The target is the Co-chaperone DjlA N-terminal domain-containing protein from Cytophagales.

Target sequence: MTQEEKKAFILLKSVIFHYHGLDEDEEKMLSDTADELDAHEELEWANSFIAEDYYTAFQRARSLLNDVIGHLDKDKKLNYIKLVWEANNQKGYITEMEATAMLKLAKDWDVERELIEMIRK

Starting binder sequence: SREEEIQAAIEKLKVANDIVERIVEKNYYKFHKAVQEGAPQERIYEALDAVLTAPDLANKLGQMISDLR

In silico complex, binder last:
């Protein structure tokens, strides 16, 4: 992963988990992701990005994510969607707002069909 | 005063945002149920359109609150 991709992935996961407020399970999963990627600075940046204005956080993140991830080939976009969806399954739940935000990004990237199949399972 | 009027508008927009969140939850539930039950593809994509509309409204409300602050 490039530094830019690492920041984008951490922001993607952070924004999805923050959509309705962050619980203790989600905080730990974000911290574990930062440990795995050596991305603690990126996680702190993502937290600040979101906290700057909670009401616009998703729209601002979506614009940045579309710039960085949205131009990648379909396999990479699908891989990012899959990683976040699987993280939600691993914690054993996903909120309606989180799933809706993921569907919005997947639609932006033309991978919504693939995400629907993940939801089906 | 102008400040009081702005704060009152912000509080109304926050209430509207709470209503939008409840709509998101309802629309997602219908969509998820359609997917799980194997509804026809046309029905699933109609439900998806409803799901995707509410985040756009929430984004507009959030921007209005930010602009007033």
């Amino acid at each position: 992963m490039t530094q830019e991709e690492k920041k984008a992935f951490i922001l993607l996961k952070s924004v999805i988990f923050h959509y309705h407020g962050l619980d203790e399970d989600e905080e730990k999963m974000l911290s574990d992701t930062a440990d795995e990627l050596d991305a603690h600075e990126e996680l702190e940046w993502a937290n600040s990005f979101i906290a700057e204005d909670y009401y616009t956080a998703f729209q601002r993140a979506r614009s940045l994510l579309n710039d960085v991830i949205g131009h990648l080939d379909k396999d990479k976009k699908l891989n990012y969607i899959k990683l976040v969806w699987e993280a939600n399954n691993q914690k054993g739940y996903i909120t309606e707002m989180e799933a809706t935000a993921m569907l919005k990004l997947a639609k932006d990237w033309d991978v919504e069909r693939e995400l629907i199949e993940m939801i089906r399972k | 005063s102008r400040e009081e009027e702005i704060q009152a508008a912000i509080e109304k927009l926050k209430v509207a945002n709470d209503i939008v969140e409840r709509i998101v939850e309802k629309n997602y539930y219908k969509f998820h149920k359609a997917v799980q039950e194997g509804a026809p593809q046309e029905r699933i994509y109609e439900a998806l359109d409803a799901v995707l509309t509410a985040p756009d409204l929430a984004n507009k409300l959030g921007q209005m609150i930010s602009d007033l602050r």

Every structure and binding effect described here is computed rather than measured.

## Positions 63 and 65

With the starting binder as the reference, what follows from changing Q to Y at position 63 and I to M at position 65? The mutant is expected to be a weaker binder. Binder Q63 only grazes target T56, whereas the tyrosine rests against target T56 and Q59. The methionine keeps the isoleucine's contact with target Y55, but elsewhere binder Y45 loses target I116. Neither substitution can be blamed separately, and both are dropped.

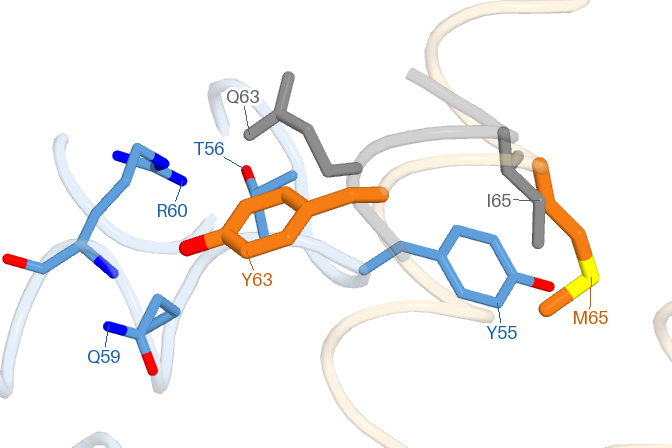
Q to Y at position 63 and I to M at position 65, with old side chains in gray, new ones in orange, and target Y55, T56, Q59 and R60 in blue. The close-ups each come from a single predicted structure, whose polar contacts are dashed; the text goes by what most predictions agree on, which may be fewer bonds.

## Serine at position 28

How does the binder respond to Y to S at position 28, in its first helix? This is expected to reduce affinity sharply. The tyrosine lies against target E96, A99 and L103, and with serine the binder cannot be placed reliably on the target. The broad ring probably supplies packing that so short a side chain cannot, and Y28 stays.

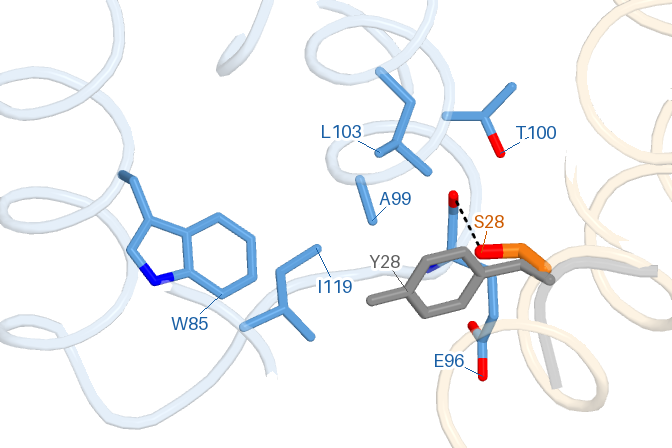
Y to S at position 28, with target W85, E96, A99, T100, L103 and I119.

## Isoleucine at position 48

What about L to I at position 48, in the second helix? Weaker binding is expected, so the leucine remains. The isoleucine keeps the contact with target L103 and adds target E112 and I116. Binder F31 gains target I119, while binder Q36 loses its hydrogen bond to the backbone of target R120. Isoleucine branches nearer the backbone than leucine, which may disturb the fit despite the added contacts.

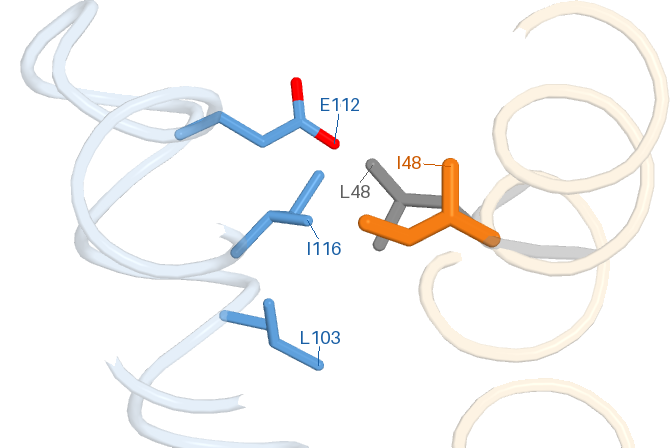
L to I at position 48, with target L103, E112 and I116.

## Valine at position 48

How does a smaller side chain fare there, with L to V at position 48? It too is expected to reduce affinity and is set aside. Valine meets target I116 instead of L103, binder F31 again gains target I119, and binder V35 loses target I116. Both replacements branch at the first side-chain carbon, suggesting that leucine's shape suits this helical site better.

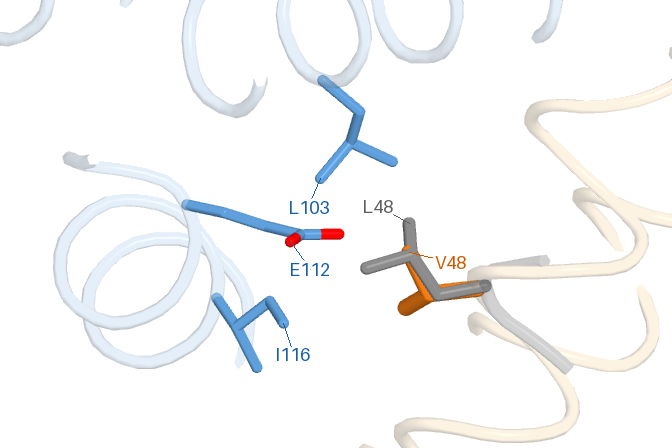
L to V at position 48, beside target L103, E112 and I116.

## Positions 52 and 56

What happens when L to M at position 52 accompanies D to T at position 56? The result is expected to be a much weaker binder, and the reference stands. Binder L52 sits against target L103, K104 and K107, with a backbone hydrogen bond to K104, while binder D56 forms salt bridges with target R62 and K104. The mutant yields no dependable bound structure. Losing the negative charge is a plausible cause, though the methionine may also contribute.

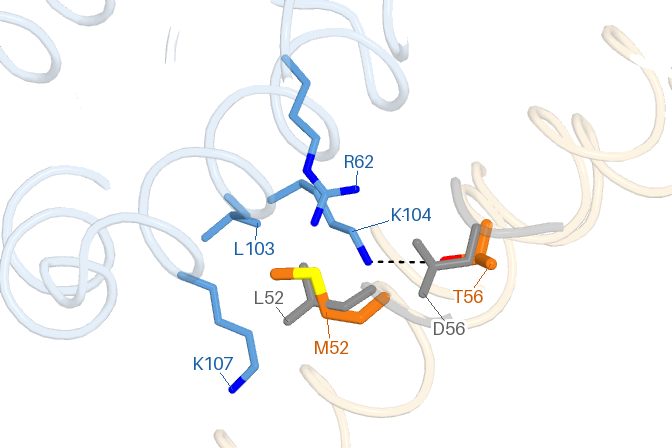
L to M at position 52 and D to T at position 56, with target R62, L103, K104 and K107.

## Serine at position 52

And what of a lone substitution, L to S at position 52? Affinity is expected to fall, so L52 is retained. Serine preserves the backbone hydrogen bond to target K104 but gives up the packing against target L103, K104 and K107, and binder E21 loses target M97. Binder D49 gains a salt bridge with target K107 and binder L48 reaches target E112, apparently too little compensation. Lysines have long hydrocarbon stems, which probably helps leucine fit this charged patch.

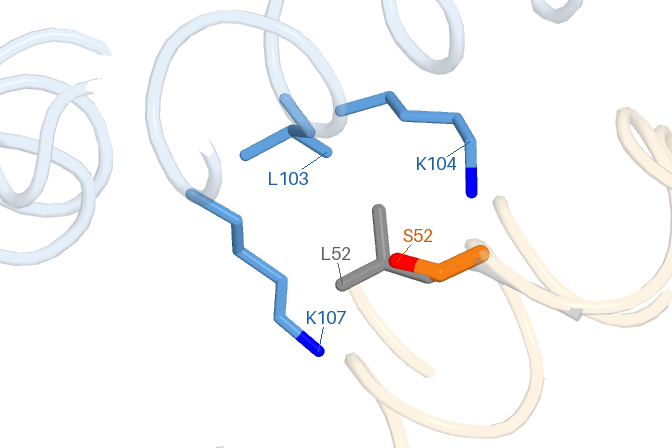
L to S at position 52, with target L103, K104 and K107.

## Position 31

What does adding a hydroxyl do, through F to Y at position 31? It is expected to reduce affinity greatly, and the phenylalanine is kept. From the first helix, binder F31 presses against target L103 and I116, whereas the mutant has no trustworthy placement. One possible reason is the cost of burying a polar group among nonpolar side chains without a hydrogen-bond partner.

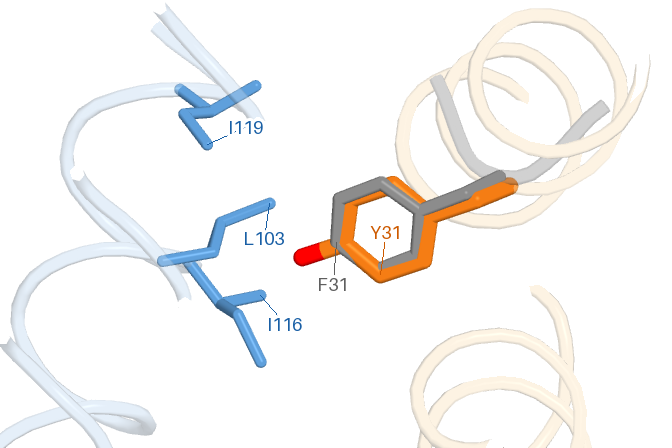
F to Y at position 31, with target L103, I116 and I119.

## Position 17

What is the effect of N to L at position 17, earlier in the same helix? This mutant is expected to be a stronger binder, and it becomes the reference. The asparagine scarcely reaches target Y55, while the leucine settles against that loop residue. A nonpolar side chain probably covers the aromatic ring better than a small amide does, and leucine also tends to favor helices.

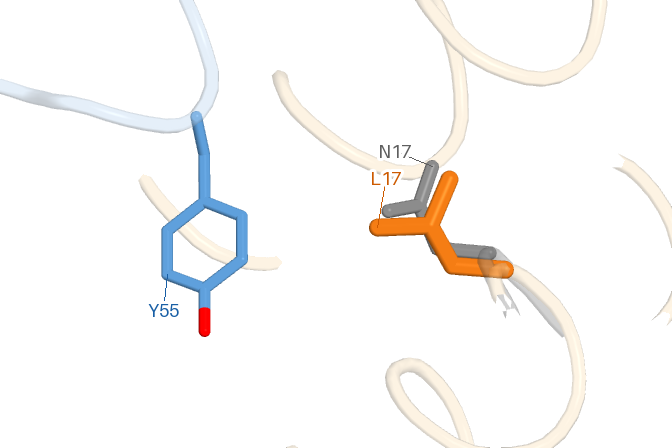
N to L at position 17, beside target Y55.

## Position 41

Does introducing a charge matter, with Q to E at position 41? The substitution is expected to enhance affinity and joins L17 in the reference. In the second helix, binder Q41 makes only glancing contact with target R113, but the similarly sized glutamate forms a salt bridge with it. That pairing likely explains the gain, even though binder P55 loses its contact with target T100.

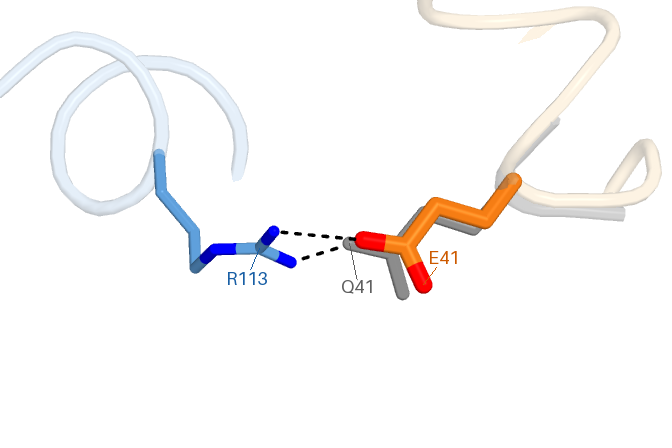
Q to E at position 41, beside target R113.

## Positions 21 and 24

How do E to M at position 21 and V to Y at position 24 work together? They are expected to make a far weaker binder, and neither is carried forward.

Either residue at binder position 21 contacts target M97. The tyrosine keeps the valine's contacts with target M97 and T100, adds target E96, and hydrogen bonds to T100 and the backbones of E96 and M97. Elsewhere, binder V35, I44 and P55 gain target I119, I116 and T100 respectively, but binder L17, E25 and Y28 lose target Y55, M97 and L103. The bulky ring may shift the first helix away from more valuable packing, although its effect is not isolated.

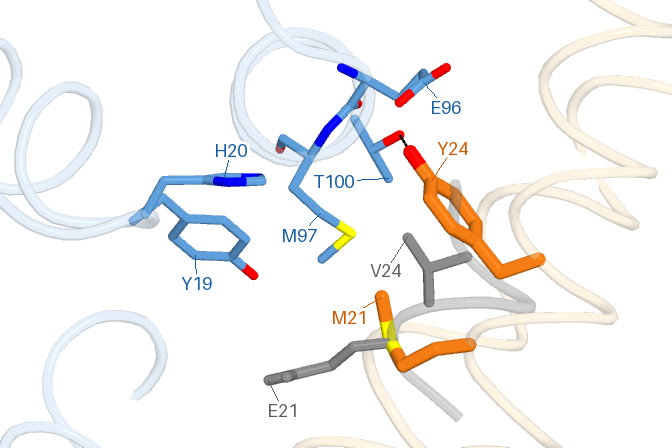
V to Y at position 24 and E to M at position 21, with target Y19, H20, E96, M97 and T100.

## Arginine at position 25

What comes of reversing a charge, with E to R at position 25? Expected affinity is about the same, and the reference keeps E25. Both side chains lie against target E96 and M97. Arginine could in principle pair with the target's glutamate, but no salt bridge appears in the model.

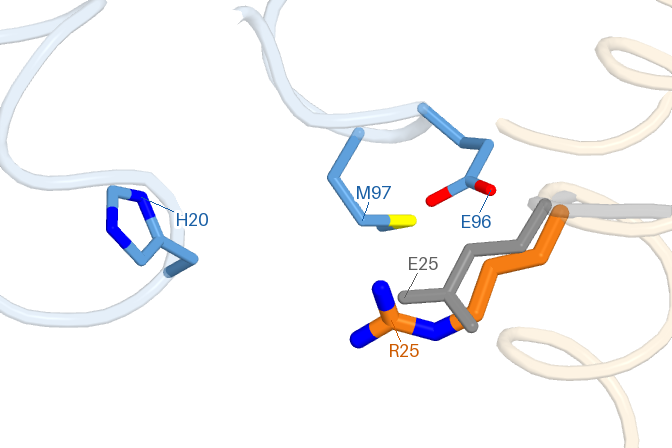
E to R at position 25, with target H20, E96 and M97.

## Position 62

What does a methyl group bring, through G to A at position 62? The mutant is expected to bind about as well as the reference and is not adopted. Late in the second helix, the glycine just brushes target Y55 and T56, while alanine rests on Y55. The added surface may be too small to matter.

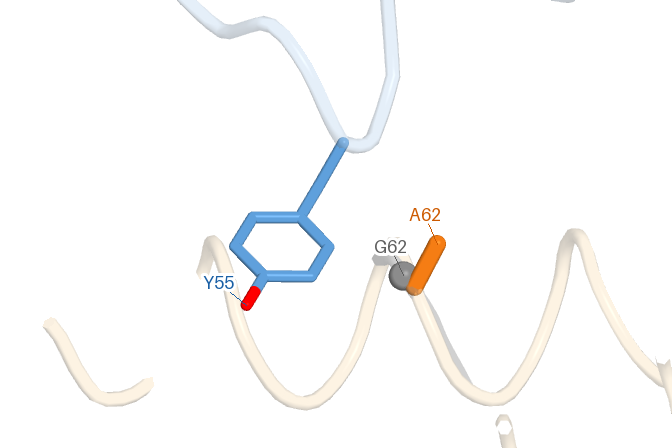
G to A at position 62, beside target Y55.

## Positions 29 and 55

What results from Y to R at position 29 together with P to F at position 55? The pair is expected to enhance affinity, and both enter the reference.

Binder P55 contacts only target K104 at this stage, whereas the phenylalanine nestles among target Y19, F58, M97, T100, A101 and K104. Binder position 29 goes from no consistent contact to a faint one with target E96, and binder L52 loses its backbone hydrogen bond to target K104. Filling a largely nonpolar pocket seems the likeliest explanation, and removing a proline may ease strain in the helix, but neither substitution is tested alone.

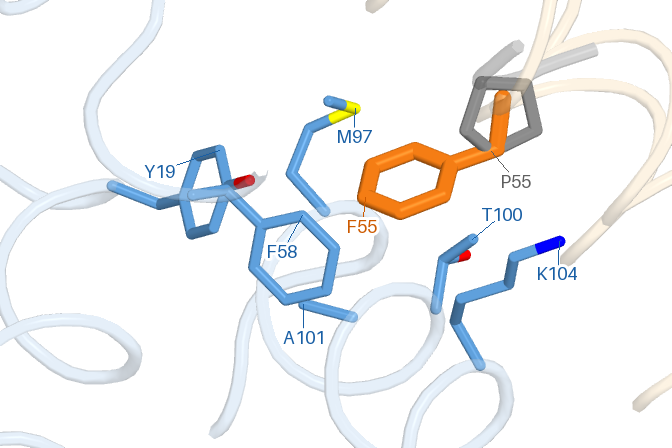
P to F at position 55, with target Y19, F58, M97, T100, A101 and K104.

## Positions 55 and 62

Where do F to Q at position 55 and G to Y at position 62 lead? A weaker binder is expected, leaving the reference in place. The glutamine retains target T100 and K104 but loses target Y19, F58, M97 and A101. The tyrosine leans on target Y55, which the glycine hardly reached, while binder K14 loses that same partner. This fits a preference for a ring at binder position 55, though the tyrosine could share the blame.

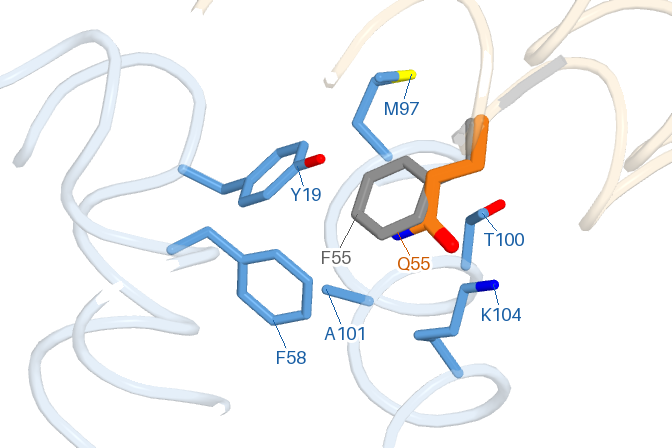
F to Q at position 55, with target Y19, F58, M97, T100, A101 and K104.

## Position 35

How does V to L at position 35, late in the first helix, affect binding? Little change in affinity is expected, and V35 stays. Leucine keeps the packing against target I116 and R120 and the backbone hydrogen bond to R120, and it adds target I119. However, binder F31 loses target I116, binder L52 loses target K107, and binder Q36 no longer hydrogen bonds to the backbone of target I119. Gains and losses may simply cancel.

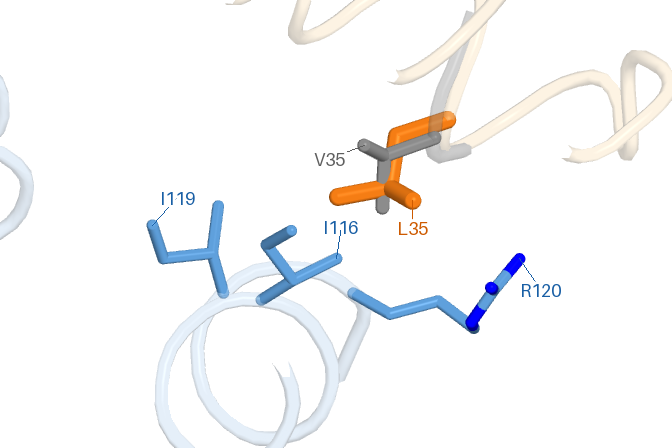
V to L at position 35, with target I116, I119 and R120.

## Positions 35 and 45

What if V to L at position 35 comes with Y to M at position 45? This mutant is expected to be neither stronger nor weaker, so the reference holds. The leucine trades packing against target R120 for I119 while keeping the backbone hydrogen bond, and binder Q36 again loses its bond to target I119. Binder Y45 lies against target E112 and I116, whereas methionine only skims those residues and R113. The ring therefore seems dispensable, at least alongside binder L35.

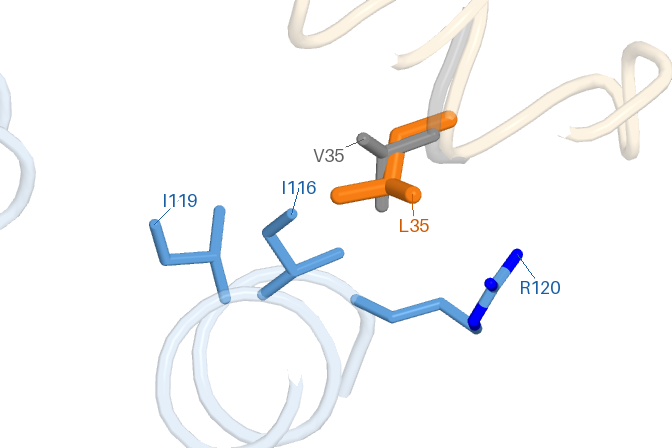
V to L at position 35 in the double mutant, with target I116, I119 and R120.

## Position 63

Does Q to R at position 63 make a difference? It is expected to leave affinity essentially unchanged and is not kept. The glutamine is marginally in contact with target Y55 and T56, and the arginine is just as loosely associated with target T56 and Q59. Neither appears to engage the target enough to contribute much.

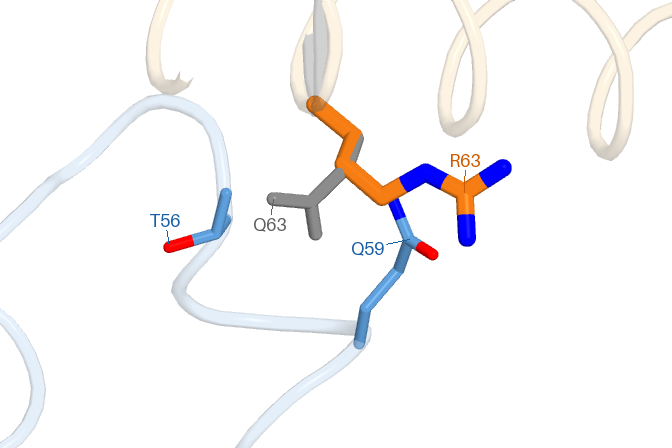
Q to R at position 63, with target T56 and Q59.

## Arginine at position 28

How does a long, charged side chain fare, with Y to R at position 28? Much weaker binding is expected, and the tyrosine remains. In the reference it covers target E96, A99 and L103, while the mutant has no reliable bound arrangement, despite the opportunity for charge pairing with E96. Since both serine and arginine fare poorly, the site probably depends on the ring's shape and nonpolar surface.

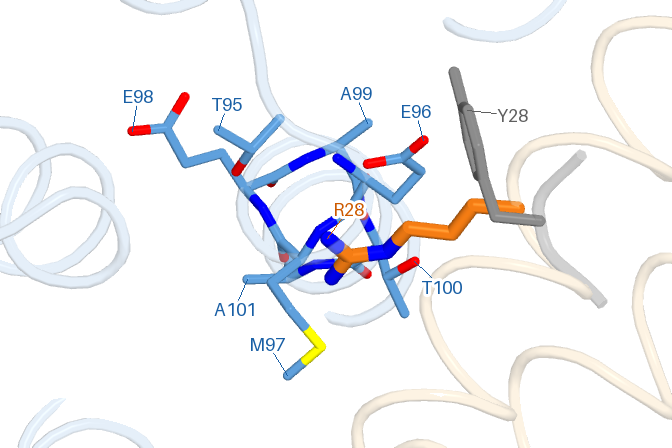
Y to R at position 28, overlaid on the reference's pose, with target T95, E96, M97, E98, A99, T100 and A101.

## Lysine at position 25

What does E to K at position 25 do? The mutant is expected to be a comparable binder, and the reference is unchanged. Binder E25 sits against the like-charged target E96, and lysine removes that mismatch while contacting target E96 and M97. The contacts do not explain the lack of benefit, but with arginine also making no difference, charge seems to count for little here.

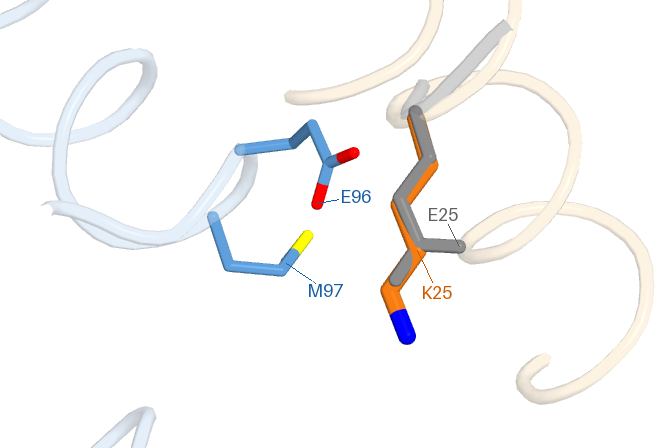
E to K at position 25, with target E96 and M97.

## The resulting design

The best design overall carries N to L at position 17, Y to R at position 29, Q to E at position 41 and P to F at position 55. It is expected to be a much stronger binder than the starting design, and its interface is predicted with confidence.

Final binder sequence: SREEEIQAAIEKLKVALDIVERIVEKNYRKFHKAVQEGAPEERIYEALDAVLTAFDLANKLGQMISDLR

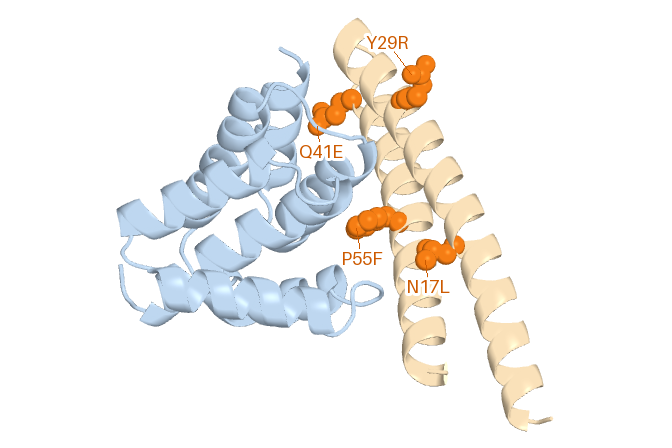
The whole final complex, with the target in pale blue, the binder in pale orange and side chains that differ from the start as orange spheres.

## What this target wants from a binder

The predictions favor a well-fitted nonpolar core. On the binder's first helix, that means Y28 against target E96, A99 and L103, and F31 against target L103 and I116. On the second, it means leucines at positions 48 and 52 around target L103, and probably F55 in the pocket by target Y19 and F58. Beyond the core, they favor binder L17 on target Y55 and an acidic residue at binder position 41 facing target R113. Binder D56, paired with target K104, also looks worth keeping, although it is never changed alone. Binder positions 25, 35, 45, 62 and 63 tolerate some substitutions with no expected gain.

The predictions disfavor replacing the binder's ring at position 28 with a small or charged residue, adding a hydroxyl at 31, branching near the backbone at 48 and shrinking 52 to serine. Paired substitutions also suggest caution with a bulky residue at 24 or a polar one at 55. Extra contacts alone do not ensure higher predicted affinity, especially when existing packing is lost to make them.